# An antibody Fv against primosomal replication protein N

Target, primosomal replication protein N from Chitinilyticum: MRNRILLEGILDTVLTLRQTPAGIPIVEGELLHESEQHEAGLTRKVKCVVKIVVIGKPAEQFCRIPVHSTVRCKGFLAALNHRQPDRLVMHIDEYEFSESRKDHVPT

Starting Fv, heavy and light chains: VH: QVQLQQSGAELVKPGASVKLSCKASGYTGDFHVMQWVKQRPGQGLEWIGEIIPQFELANYNQKFKGKATLTVDTSSSTAYMQLSSLTSEDSAVYYCANYRRHFEYWGQGTTLTVSS VL: DVVMTQTPLSLPVSLGDQASISCRSSQSLDGYLLPNQVHWYLQKPGQSPKLLIYKVSNRASGVPDRFSGSGSGTDFTLKISRVEAEDLGVYFCSQGTHTPLTFGGGTKLEIK

This is the structural model for those sequences.
């Protein structure tokens, strides 16, 4: 069965980096998504937070993406762990990003 | 207390396959990894690979791709290593080791003897 | 693969002596994500290995303070300030900075 997800959102939280003893990086975080969707003939605003994980080679660069960057992600959905099969996480294997503007942040 | 209990010694013929087990107990929460290591008599240690039970993701030493297959049954907290197409060079003690943060526990080892 | 070269292969000592074991990597372990992932293990006869030192210099739980580790890059050292009988066995270093994880060949610490 196919399991392929496309999602665009903002990295609005600090990424958590972990590593295995053999050096496999694991990056965890959350993606803030906002969009307009058409459903049942109506336009509806969608806002959600999606838990994400990046494992292995892609994680090496992903962990450097600045906070507030917009990221376009491809990957698949899986359970958070076997005890919480209804808690989902997006495993990202492909992504592109663009930095948000930083010069308007008050000091 | 964390414990890793490995399956018993195996005596097998060349060309066969064997499945070794490693049952973990005494762990709570937190990220962990199960590693597998080979030690021939009087020799050093060779890393075979690791499995991350949370993601069921195995990472192999290239030398053991096609030889070893790592799996896990998270409901029983048991990791498995299948060794295929056995030869006398596969005769060794095989260890599992569980890493969680900065703690690392080793199983007692499983002796595999491949003999005609 | 990163080769971890341990010296000496055998280290005869008297109880109470200081012991020093060297581990040298074939590649620098000063990495971006996983710098200096060097660990030290002791394997006593008939037993599985046990972690002594992780990430160069951190003692594992229950390891006496007579054990210390140091180093960076390609050069790593385990020191035992006063050898006790319980310290005898084979010592291994390992590196996890580069895949695959690799071990040194071992150093046998034994009584003269």
């Amino acid at each position: 069965m196919r399991n392929r997800i496309l999602l665009e959102g903002i990295l609005d939280t600090v990424l958590t980096l972990r590593q295995t003893p053999a050096g496999i990086p694991i990056v965890e975080g959350e993606l803030l998504h906002e969009s307009e969707q058409h459903e049942a003939g109506l336009t509806r605003k969608v806002k959600c937070v999606v838990k994400i994980v990046v494992i292995g080679k892609p994680a090496e660069q992903f962990c450097r993406i600045p906070v507030h960057s917009t990221v376009r992600c491809k990957g698949f959905l899986a359970a958070l762990n076997h005890r919480q099969p209804d808690r989902l996480v997006m495993h990202i294997d492909e992504y592109e990003f663009s930095e948000s503007r930083k010069d308007h942040v008050p000091t | 207390q964390v414990q890793l209990q490995q399956s018993g010694a195996e005596l097998v013929k060349p060309g066969a396959s064997v499945k070794l087990s490693c049952k973990a107990s005494g762990y709570t929460g937190d990220f962990h990894v199960m590693q597998w290591v080979k030690q021939r008599p009087g020799q050093g240690l060779e890393w075979i690979g690791e499995i991350i039970p949370q993601f069921e993701l195995a990472n192999y030493n290239q030398k053991f791709k096609g030889k070893a297959t790592l799996t896990v049954d998270t409901s029983s907290s048991t990791a498995y290593m299948q060794l295929s197409s056995l030869t006398s060079e596969d005769s060794a003690v095989y260890y599992c080791a569980n890493y969680r943060r900065h703690f690392e526990y080793w199983g007692q080892g499983t002796t595999l003897t491949v003999s005609s | 693969d990163v080769v971890m070269t341990q010296t000496p292969l055998s280290l005869p000592v008297s109880l109470g002596d200081q012991a020093s074991i060297s581990c040298r990597s074939s590649q620098s372990l000063d990495g971006y994500l996983l710098p200096n992932q060097v660990h030290w293990y002791l394997q006593k006869p008939g037993q599985s290995p046990k972690l002594l030192i992780y990430k160069v210099s951190n003692r594992a739980s229950g390891v006496p303070d007579r054990f210390s580790g140091s180093g960076s890059g390609t050069d790593f050292t385990l020191k035992i300030s006063r050898v006790e009988a319980e310290d005898l066995g084979v010592y291994f270093c390992s590196q996890g900075t580069h895949t695959p994880l690799t071990f040194g060949g071992g150093t046998k610490l034994e009584i003269k």

The target surface of interest comprised the strands and turn from Leu17 to Glu28, the strand residues Val53, Ile55 and His91, a helix carrying Glu60, Cys63 and Arg64, and the Leu80–Arg83 loop. All structures and outcomes here were model predictions, and none was tested experimentally.

Numbering ran sequentially along each chain, without an antibody scheme. Each variant was built from, and compared with, the best design up to that point, called the parent sequence. The starting Fv could not be placed reliably on the target.

## Positions across the heavy and light loops

Variant 1 carried heavy-chain p.Phe31Tyr, at a CDR-H1 residue with no assignable contacts. With the added hydroxyl in place, predicted binding fell. The Fv still had no dependable placement, so contacts could not explain the decline.

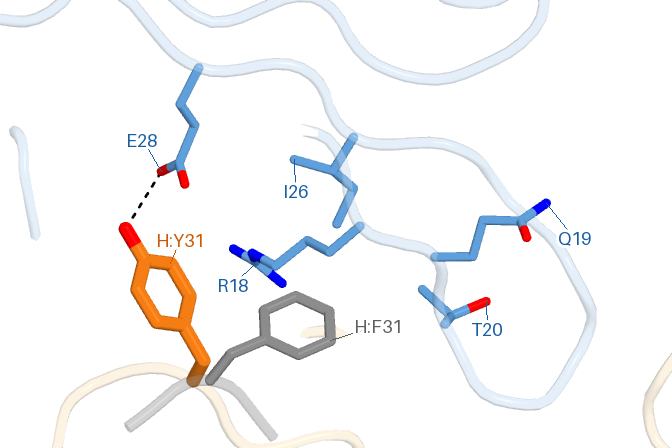
Heavy-chain p.Phe31Tyr with target Arg18, Gln19, Thr20, Ile26 and Glu28, showing the old side chain in gray, the new one in orange and target residues in blue. Throughout, dashed lines are the polar contacts of just the one model drawn; the text follows the consensus of the predictions, so the two can differ.

Variant 2 combined heavy-chain p.Gln35Phe + p.Glu50Phe + p.Leu57Ile, in CDR-H1 and CDR-H2, again without known partners. The modelled complex was likely looser than with the parent sequence. Two polar side chains had become aromatic, but docking remained uncertain and no single mutation could be blamed.

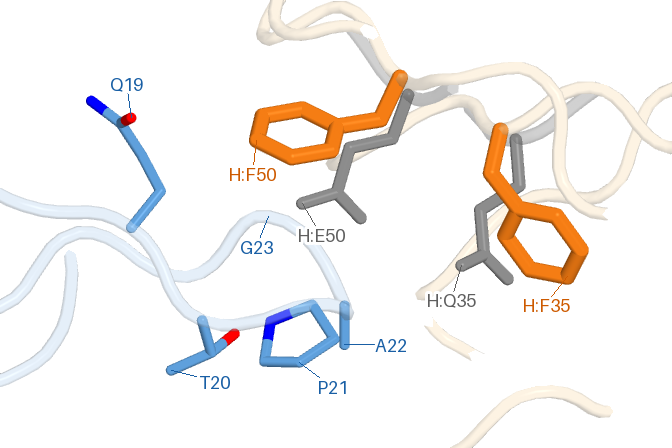
Heavy-chain p.Gln35Phe + p.Glu50Phe with target Gln19 to Gly23, the old binder overlaid on the new pose.

Variant 3 paired heavy-chain p.Leu57Ala with light-chain p.Thr99Val in CDR-L3; neither original residue had defined contacts. The prediction: a worse binder. Shortening one side chain and removing a hydroxyl from the other left the orientation unresolved and the cause unclear.

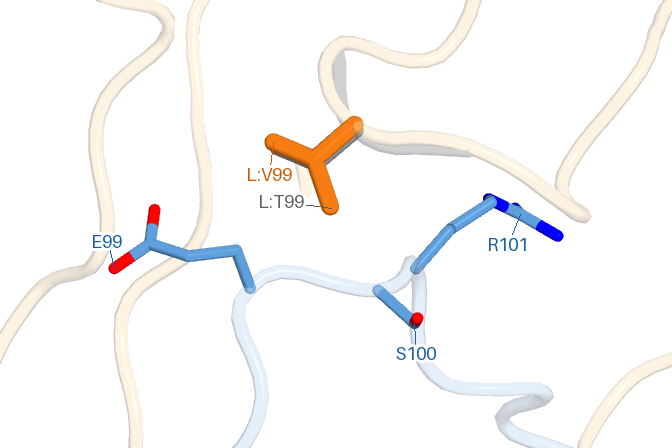
Light-chain p.Thr99Val with target Glu99, Ser100 and Arg101, the old binder overlaid on the new pose.

Variant 4 carried light-chain p.Thr99Val + p.Leu101Phe, at CDR-L3 positions with no established partners. Its computed binding underperformed that of the parent sequence. The more hydrophobic loop produced no trustworthy complex from which to read a reason.

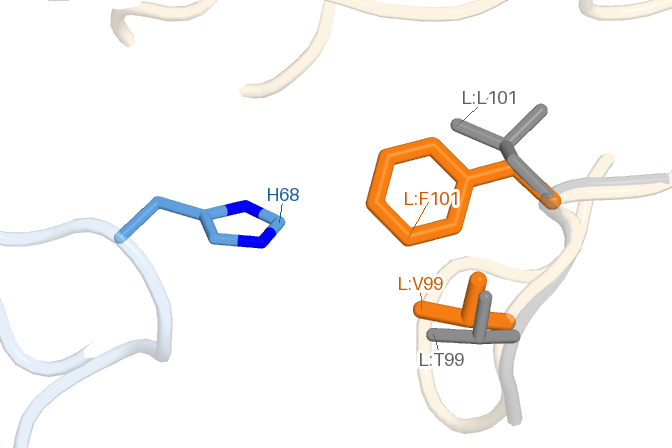
Light-chain p.Thr99Val + p.Leu101Phe with target His68, the old binder overlaid on the new pose.

Variant 5 carried light-chain p.Leu34Phe, at a CDR-L1 leucine that likewise had no assignable contacts. Following this mutation, the target was predicted to be bound far better, and the variant became the parent sequence. The Fv now took a defined position, with Phe34 against target Leu17, Arg18, Gln19 and Pro25. A broad, flat ring probably covered the proline and the nonpolar parts of its neighbours better than leucine could. As the only mutation, it accounted for the gain.

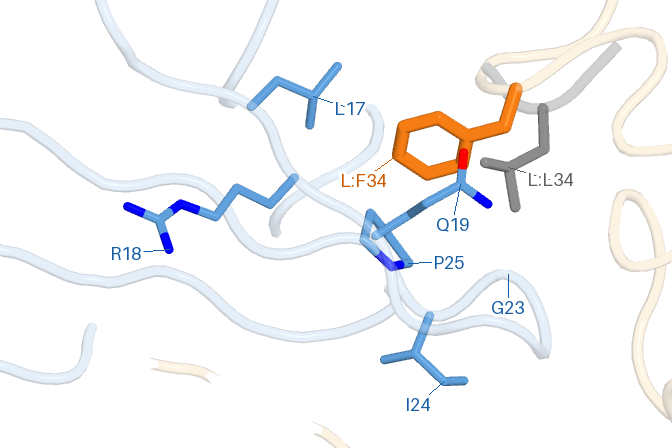
Light-chain p.Leu34Phe with target Leu17, Arg18, Gln19, Gly23, Ile24 and Pro25.

## CDR-H2 and accompanying positions

Variant 6 combined heavy-chain p.Gln54Ser + p.Arg100Tyr. Gln54, in CDR-H2, had hydrogen-bonded to the backbone of target Leu80 and rested against Leu80 and Asn81, while Arg100, in CDR-H3, had no persistent partner. The pair was annotated as strongly affinity-reducing in the model. The defined placement was lost. Serine was plausibly too short to reach the target loop, although the mutations were not separated here.

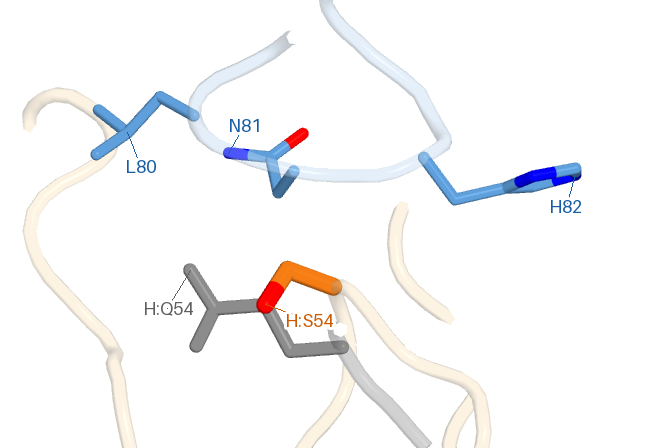
Heavy-chain p.Gln54Ser with target Leu80, Asn81 and His82.

Variant 7 joined heavy-chain p.Leu57Phe to light-chain p.Thr99Ser. Leu57 had lain against target Ile55, and Thr99 had hydrogen-bonded to the backbone of target Ala22. With both in place, predicted binding rose, and this became the parent sequence. Phe57 reached target Ile24 as well as Ile55, whereas Ser99 only grazed Ala22 and Ile24. Heavy-chain Ile52 also gained contact with target Ile26, and light-chain Phe34 with Gly23. Wider hydrophobic coverage may have outweighed the lost hydrogen bond, but neither mutation was tested alone.

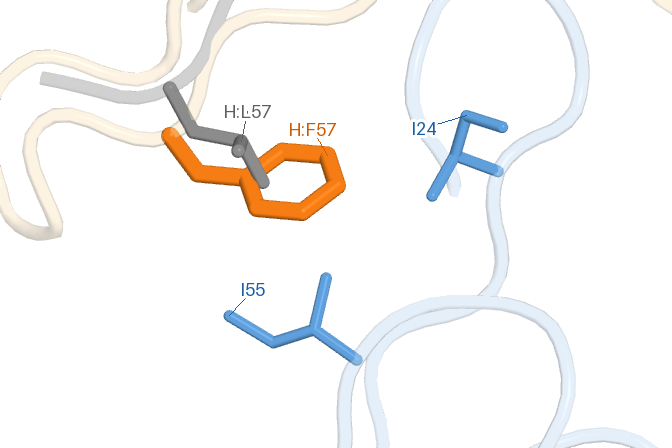
Heavy-chain p.Leu57Phe with target Ile24 and Ile55.

Variant 8 applied heavy-chain p.Gln54Ser + p.Arg100Tyr to the updated parent sequence, where Gln54 bonded to the target Leu80 backbone and touched Asn81, and Arg100 remained unengaged. The modelled complex was likely much looser. Ser54 only brushed Leu80 and Asn81, and Tyr100 found no lasting partner. Heavy-chain Phe31 lost target Arg18 and Ile26, and light-chain Phe34 lost Gly23. The glutamine's hydrogen bond may therefore have helped seat the wider interface.

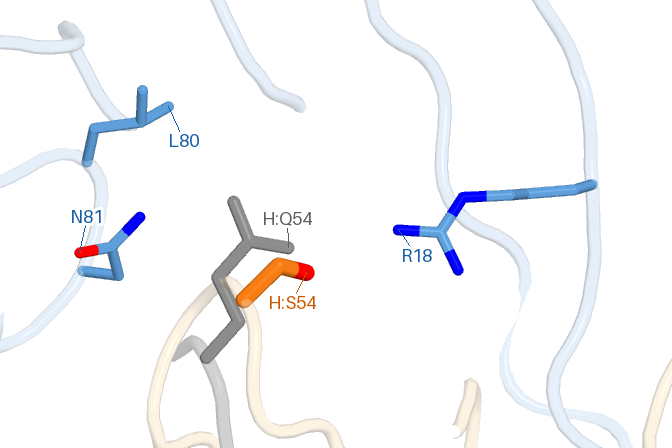
Heavy-chain p.Gln54Ser with target Arg18, Leu80 and Asn81.

Variant 9 combined heavy-chain p.Gln54Ala with light-chain p.Phe34Leu. Gln54 had held the target Leu80 backbone and touched Asn81; Phe34 had covered target Leu17, Arg18, Gln19, Gly23 and Pro25. The prediction: a much worse binder. No reliable docking remained. Alanine's side chain could not hydrogen-bond, and leucine undid the gain of variant 5, so both probably contributed.

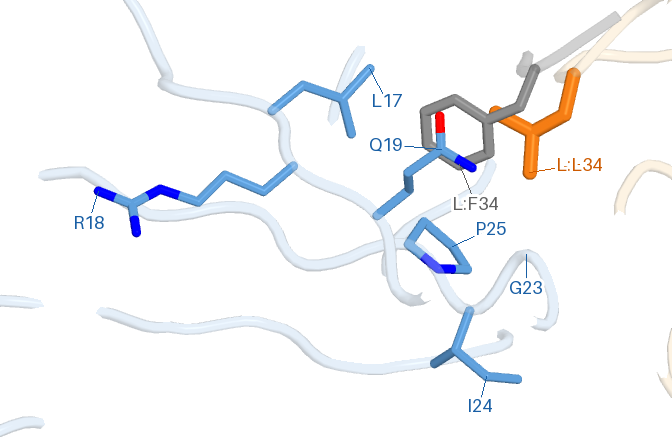
Light-chain p.Phe34Leu with target Leu17 to Gln19 and Gly23 to Pro25, the variant overlaid on the earlier design's pose.

Variant 10 paired heavy-chain p.Ile52Leu with light-chain p.Tyr32Leu. Ile52, in CDR-H2, had sat against target Thr20 and Ile26, while Tyr32, in CDR-L1, had scarcely met target Glu60. This variant's computed binding fell far short of the parent sequence's. Its position on the target became uncertain. Since Tyr32 had made so little contact, the altered branching at position 52 was a plausible but unproven cause.

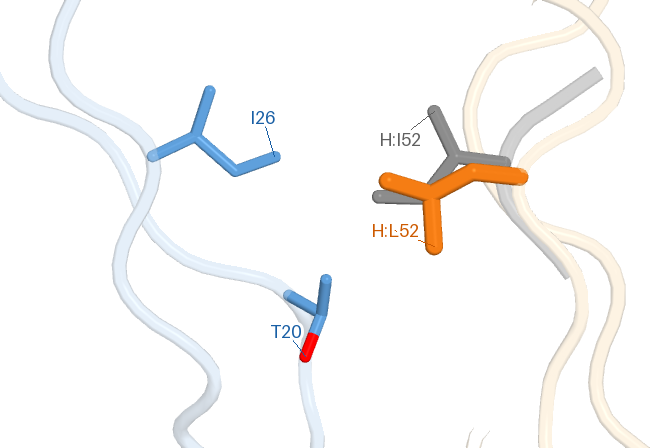
Heavy-chain p.Ile52Leu with target Thr20 and Ile26.

## The light-chain loops and CDR-H3

Variant 11 carried light-chain p.Phe34Leu + p.Gly96Arg. Phe34 had occupied the target patch around Gln19 and Pro25, and Gly96, in CDR-L3, had formed a backbone-to-backbone hydrogen bond with target Gly23. Following these mutations, the target was expected to be bound far worse. The complex lost its defined arrangement. Arginine may have crowded the close backbone approach, though losing the ring could have sufficed.

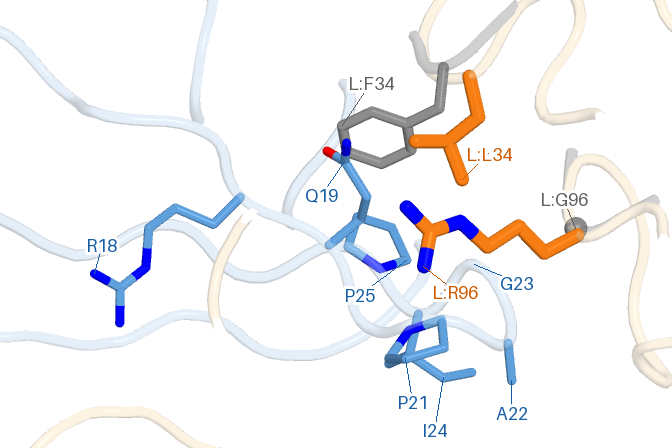
Light-chain p.Phe34Leu + p.Gly96Arg with target Arg18, Gln19 and Pro21 to Pro25.

Variant 12 carried heavy-chain p.Arg100Tyr alone, replacing a residue with no stable target contact. Its predicted annotation was affinity-reducing. Tyr100 was equally unengaged, but heavy-chain Phe57 lost target Ile24 and light-chain Phe34 lost Gly23, suggesting an indirect effect. The decline was smaller than in variant 8, which implicated p.Gln54Ser in that larger loss.

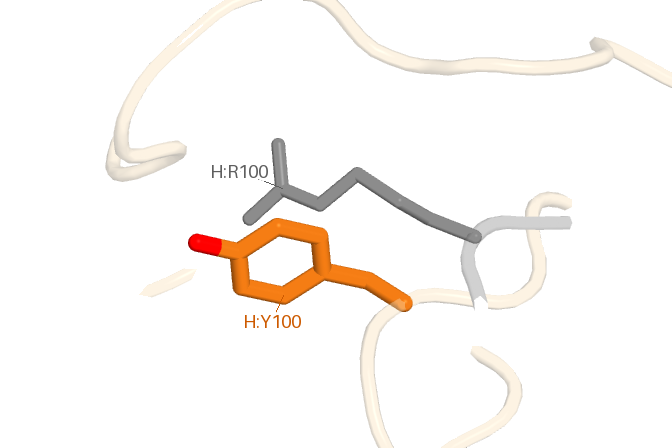
Heavy-chain p.Arg100Tyr, with no target residue near enough to draw.

Variant 13 combined heavy-chain p.Ile52Thr with light-chain p.Tyr32Phe + p.Ser99Gly. Ile52 had contacted target Thr20 and Ile26; Tyr32 had only skimmed Glu60, and Ser99 had skimmed Ala22 and Ile24. With these in place, predicted binding fell sharply. The Fv could no longer be positioned with confidence. Threonine kept isoleucine's branching but was smaller and polar, so it may have fitted Ile26 poorly; the light-chain mutations could also have mattered.

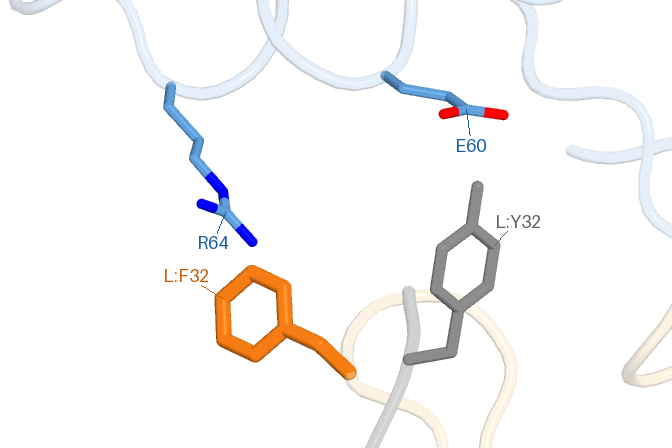
Light-chain p.Tyr32Phe with target Glu60 and Arg64, the variant overlaid on the earlier design's pose.

## CDR-H1, CDR-H2 and surrounding positions

Variant 14 carried heavy-chain p.Gln35Arg + p.Phe55Ser + p.Phe57Leu. Gln35 had touched target Pro21, Phe55 had lain across Val53, Ile55 and His91, and Phe57 had bridged Ile24 and Ile55. The modelled complex was likely far looser than with the parent sequence. No dependable binding mode survived. Stripping both rings from a largely hydrophobic surface and putting a charge beside the proline were each plausible causes.

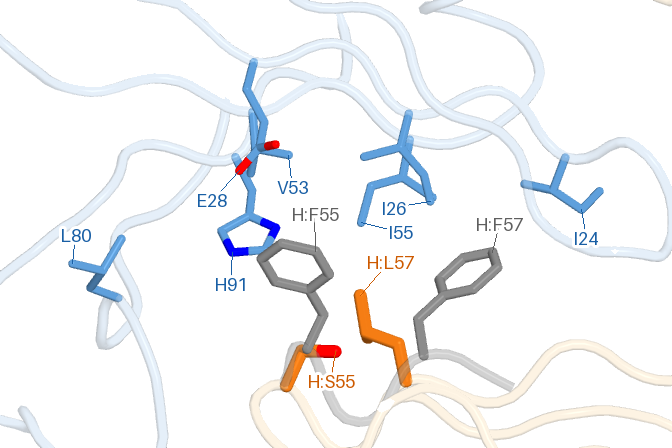
Heavy-chain p.Phe55Ser + p.Phe57Leu with target Ile24, Ile26, Val53, Ile55 and His91, the variant overlaid on the earlier design's pose.

Variant 15 combined heavy-chain p.Arg100Tyr + p.Arg101Glu with light-chain p.Tyr32Glu. Neither CDR-H3 arginine had a lasting partner, and Tyr32 had only grazed target Glu60. The prediction: a better binder, which became the parent sequence. Glu32 formed a salt bridge with target Arg64, while Tyr100 and Glu101 stayed unengaged. Heavy-chain Asp30 gained a hydrogen bond to target Asn81 and a salt bridge with Arg83. A more negative Fv probably suited this arginine-bordered site. Because p.Arg100Tyr alone had been unfavorable, the gain likely depended on one or both glutamates.

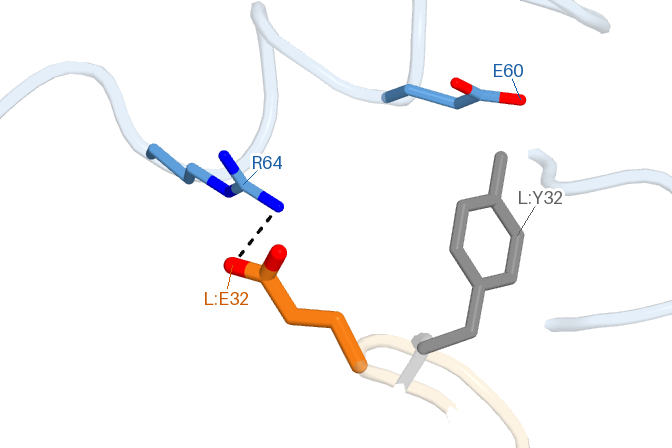
Light-chain p.Tyr32Glu with target Glu60 and Arg64.

Variant 16 carried heavy-chain p.Ile52His + p.Phe57Leu. Ile52 had rested on target Thr20 and Ile26, and Phe57 on Ile24 and Ile55. Its computed binding underperformed that of the parent sequence by a wide margin. The docked arrangement became unreliable. A polar ring at 52 and a smaller side chain at 57 may both have disrupted packing on the target's isoleucines.

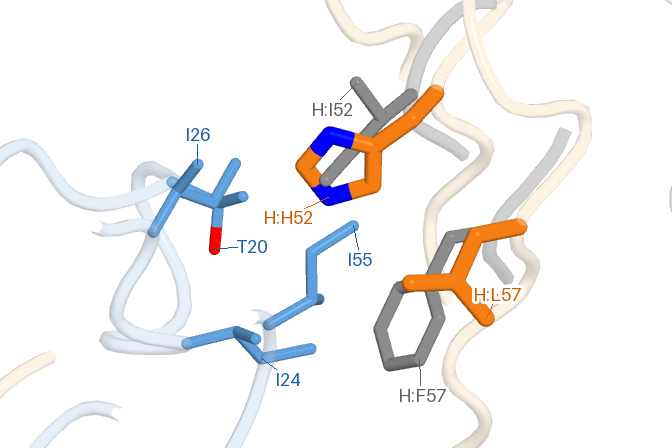
Heavy-chain p.Ile52His + p.Phe57Leu with target Thr20, Ile24, Ile26 and Ile55.

## The complete interface

Variant 15 was the best design overall. It carried heavy-chain p.Leu57Phe + p.Arg100Tyr + p.Arg101Glu and light-chain p.Tyr32Glu + p.Leu34Phe + p.Thr99Ser. It was predicted to bind far better than the starting Fv, with moderate confidence in the interface.

Final Fv: VH: QVQLQQSGAELVKPGASVKLSCKASGYTGDFHVMQWVKQRPGQGLEWIGEIIPQFEFANYNQKFKGKATLTVDTSSSTAYMQLSSLTSEDSAVYYCANYYEHFEYWGQGTTLTVSS VL: DVVMTQTPLSLPVSLGDQASISCRSSQSLDGELFPNQVHWYLQKPGQSPKLLIYKVSNRASGVPDRFSGSGSGTDFTLKISRVEAEDLGVYFCSQGTHSPLTFGGGTKLEIK

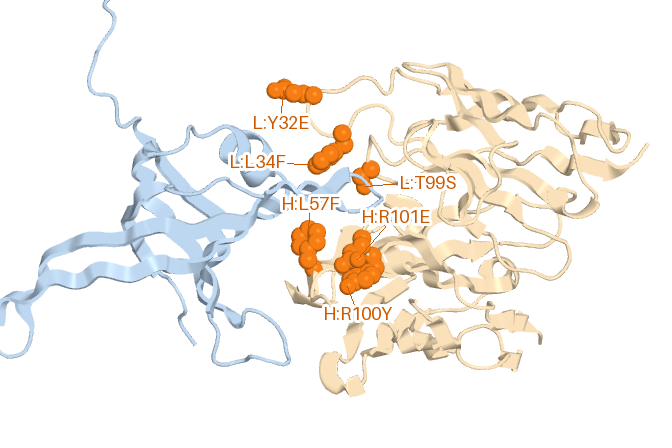
The final complex, with the target in pale blue, the binder in pale orange and side chains differing from the start as orange spheres.

The predictions favored a binder that enclosed the target's Thr20–Pro25 turn. The clearest preference was for an aromatic ring at light-chain 34, against target Leu17, Gln19, Gly23 and Pro25. Light-chain Gly96 paired with the target Gly23 backbone, and heavy-chain Glu50 hydrogen-bonded to target Thr20 and the Ala22 backbone.

Across target Ile24, Ile26, Val53 and Ile55, the models favored hydrophobic heavy-chain side chains: Ile52, Phe55 and Phe57. Every replacement of Ile52 fared badly, though always alongside other mutations. At the edges, they favored the reach of heavy-chain Gln54 to the target Leu80 backbone, and acidic residues at light-chain 32 and heavy-chain 30, facing target Arg64 and Arg83 respectively.

The predictions argued against leucine at light-chain 34, short side chains at heavy-chain 54 and heavy-chain p.Arg100Tyr on its own. On evidence from combined mutations only, they also discouraged shrinking the CDR-H2 rings or placing arginine beside the target's turn.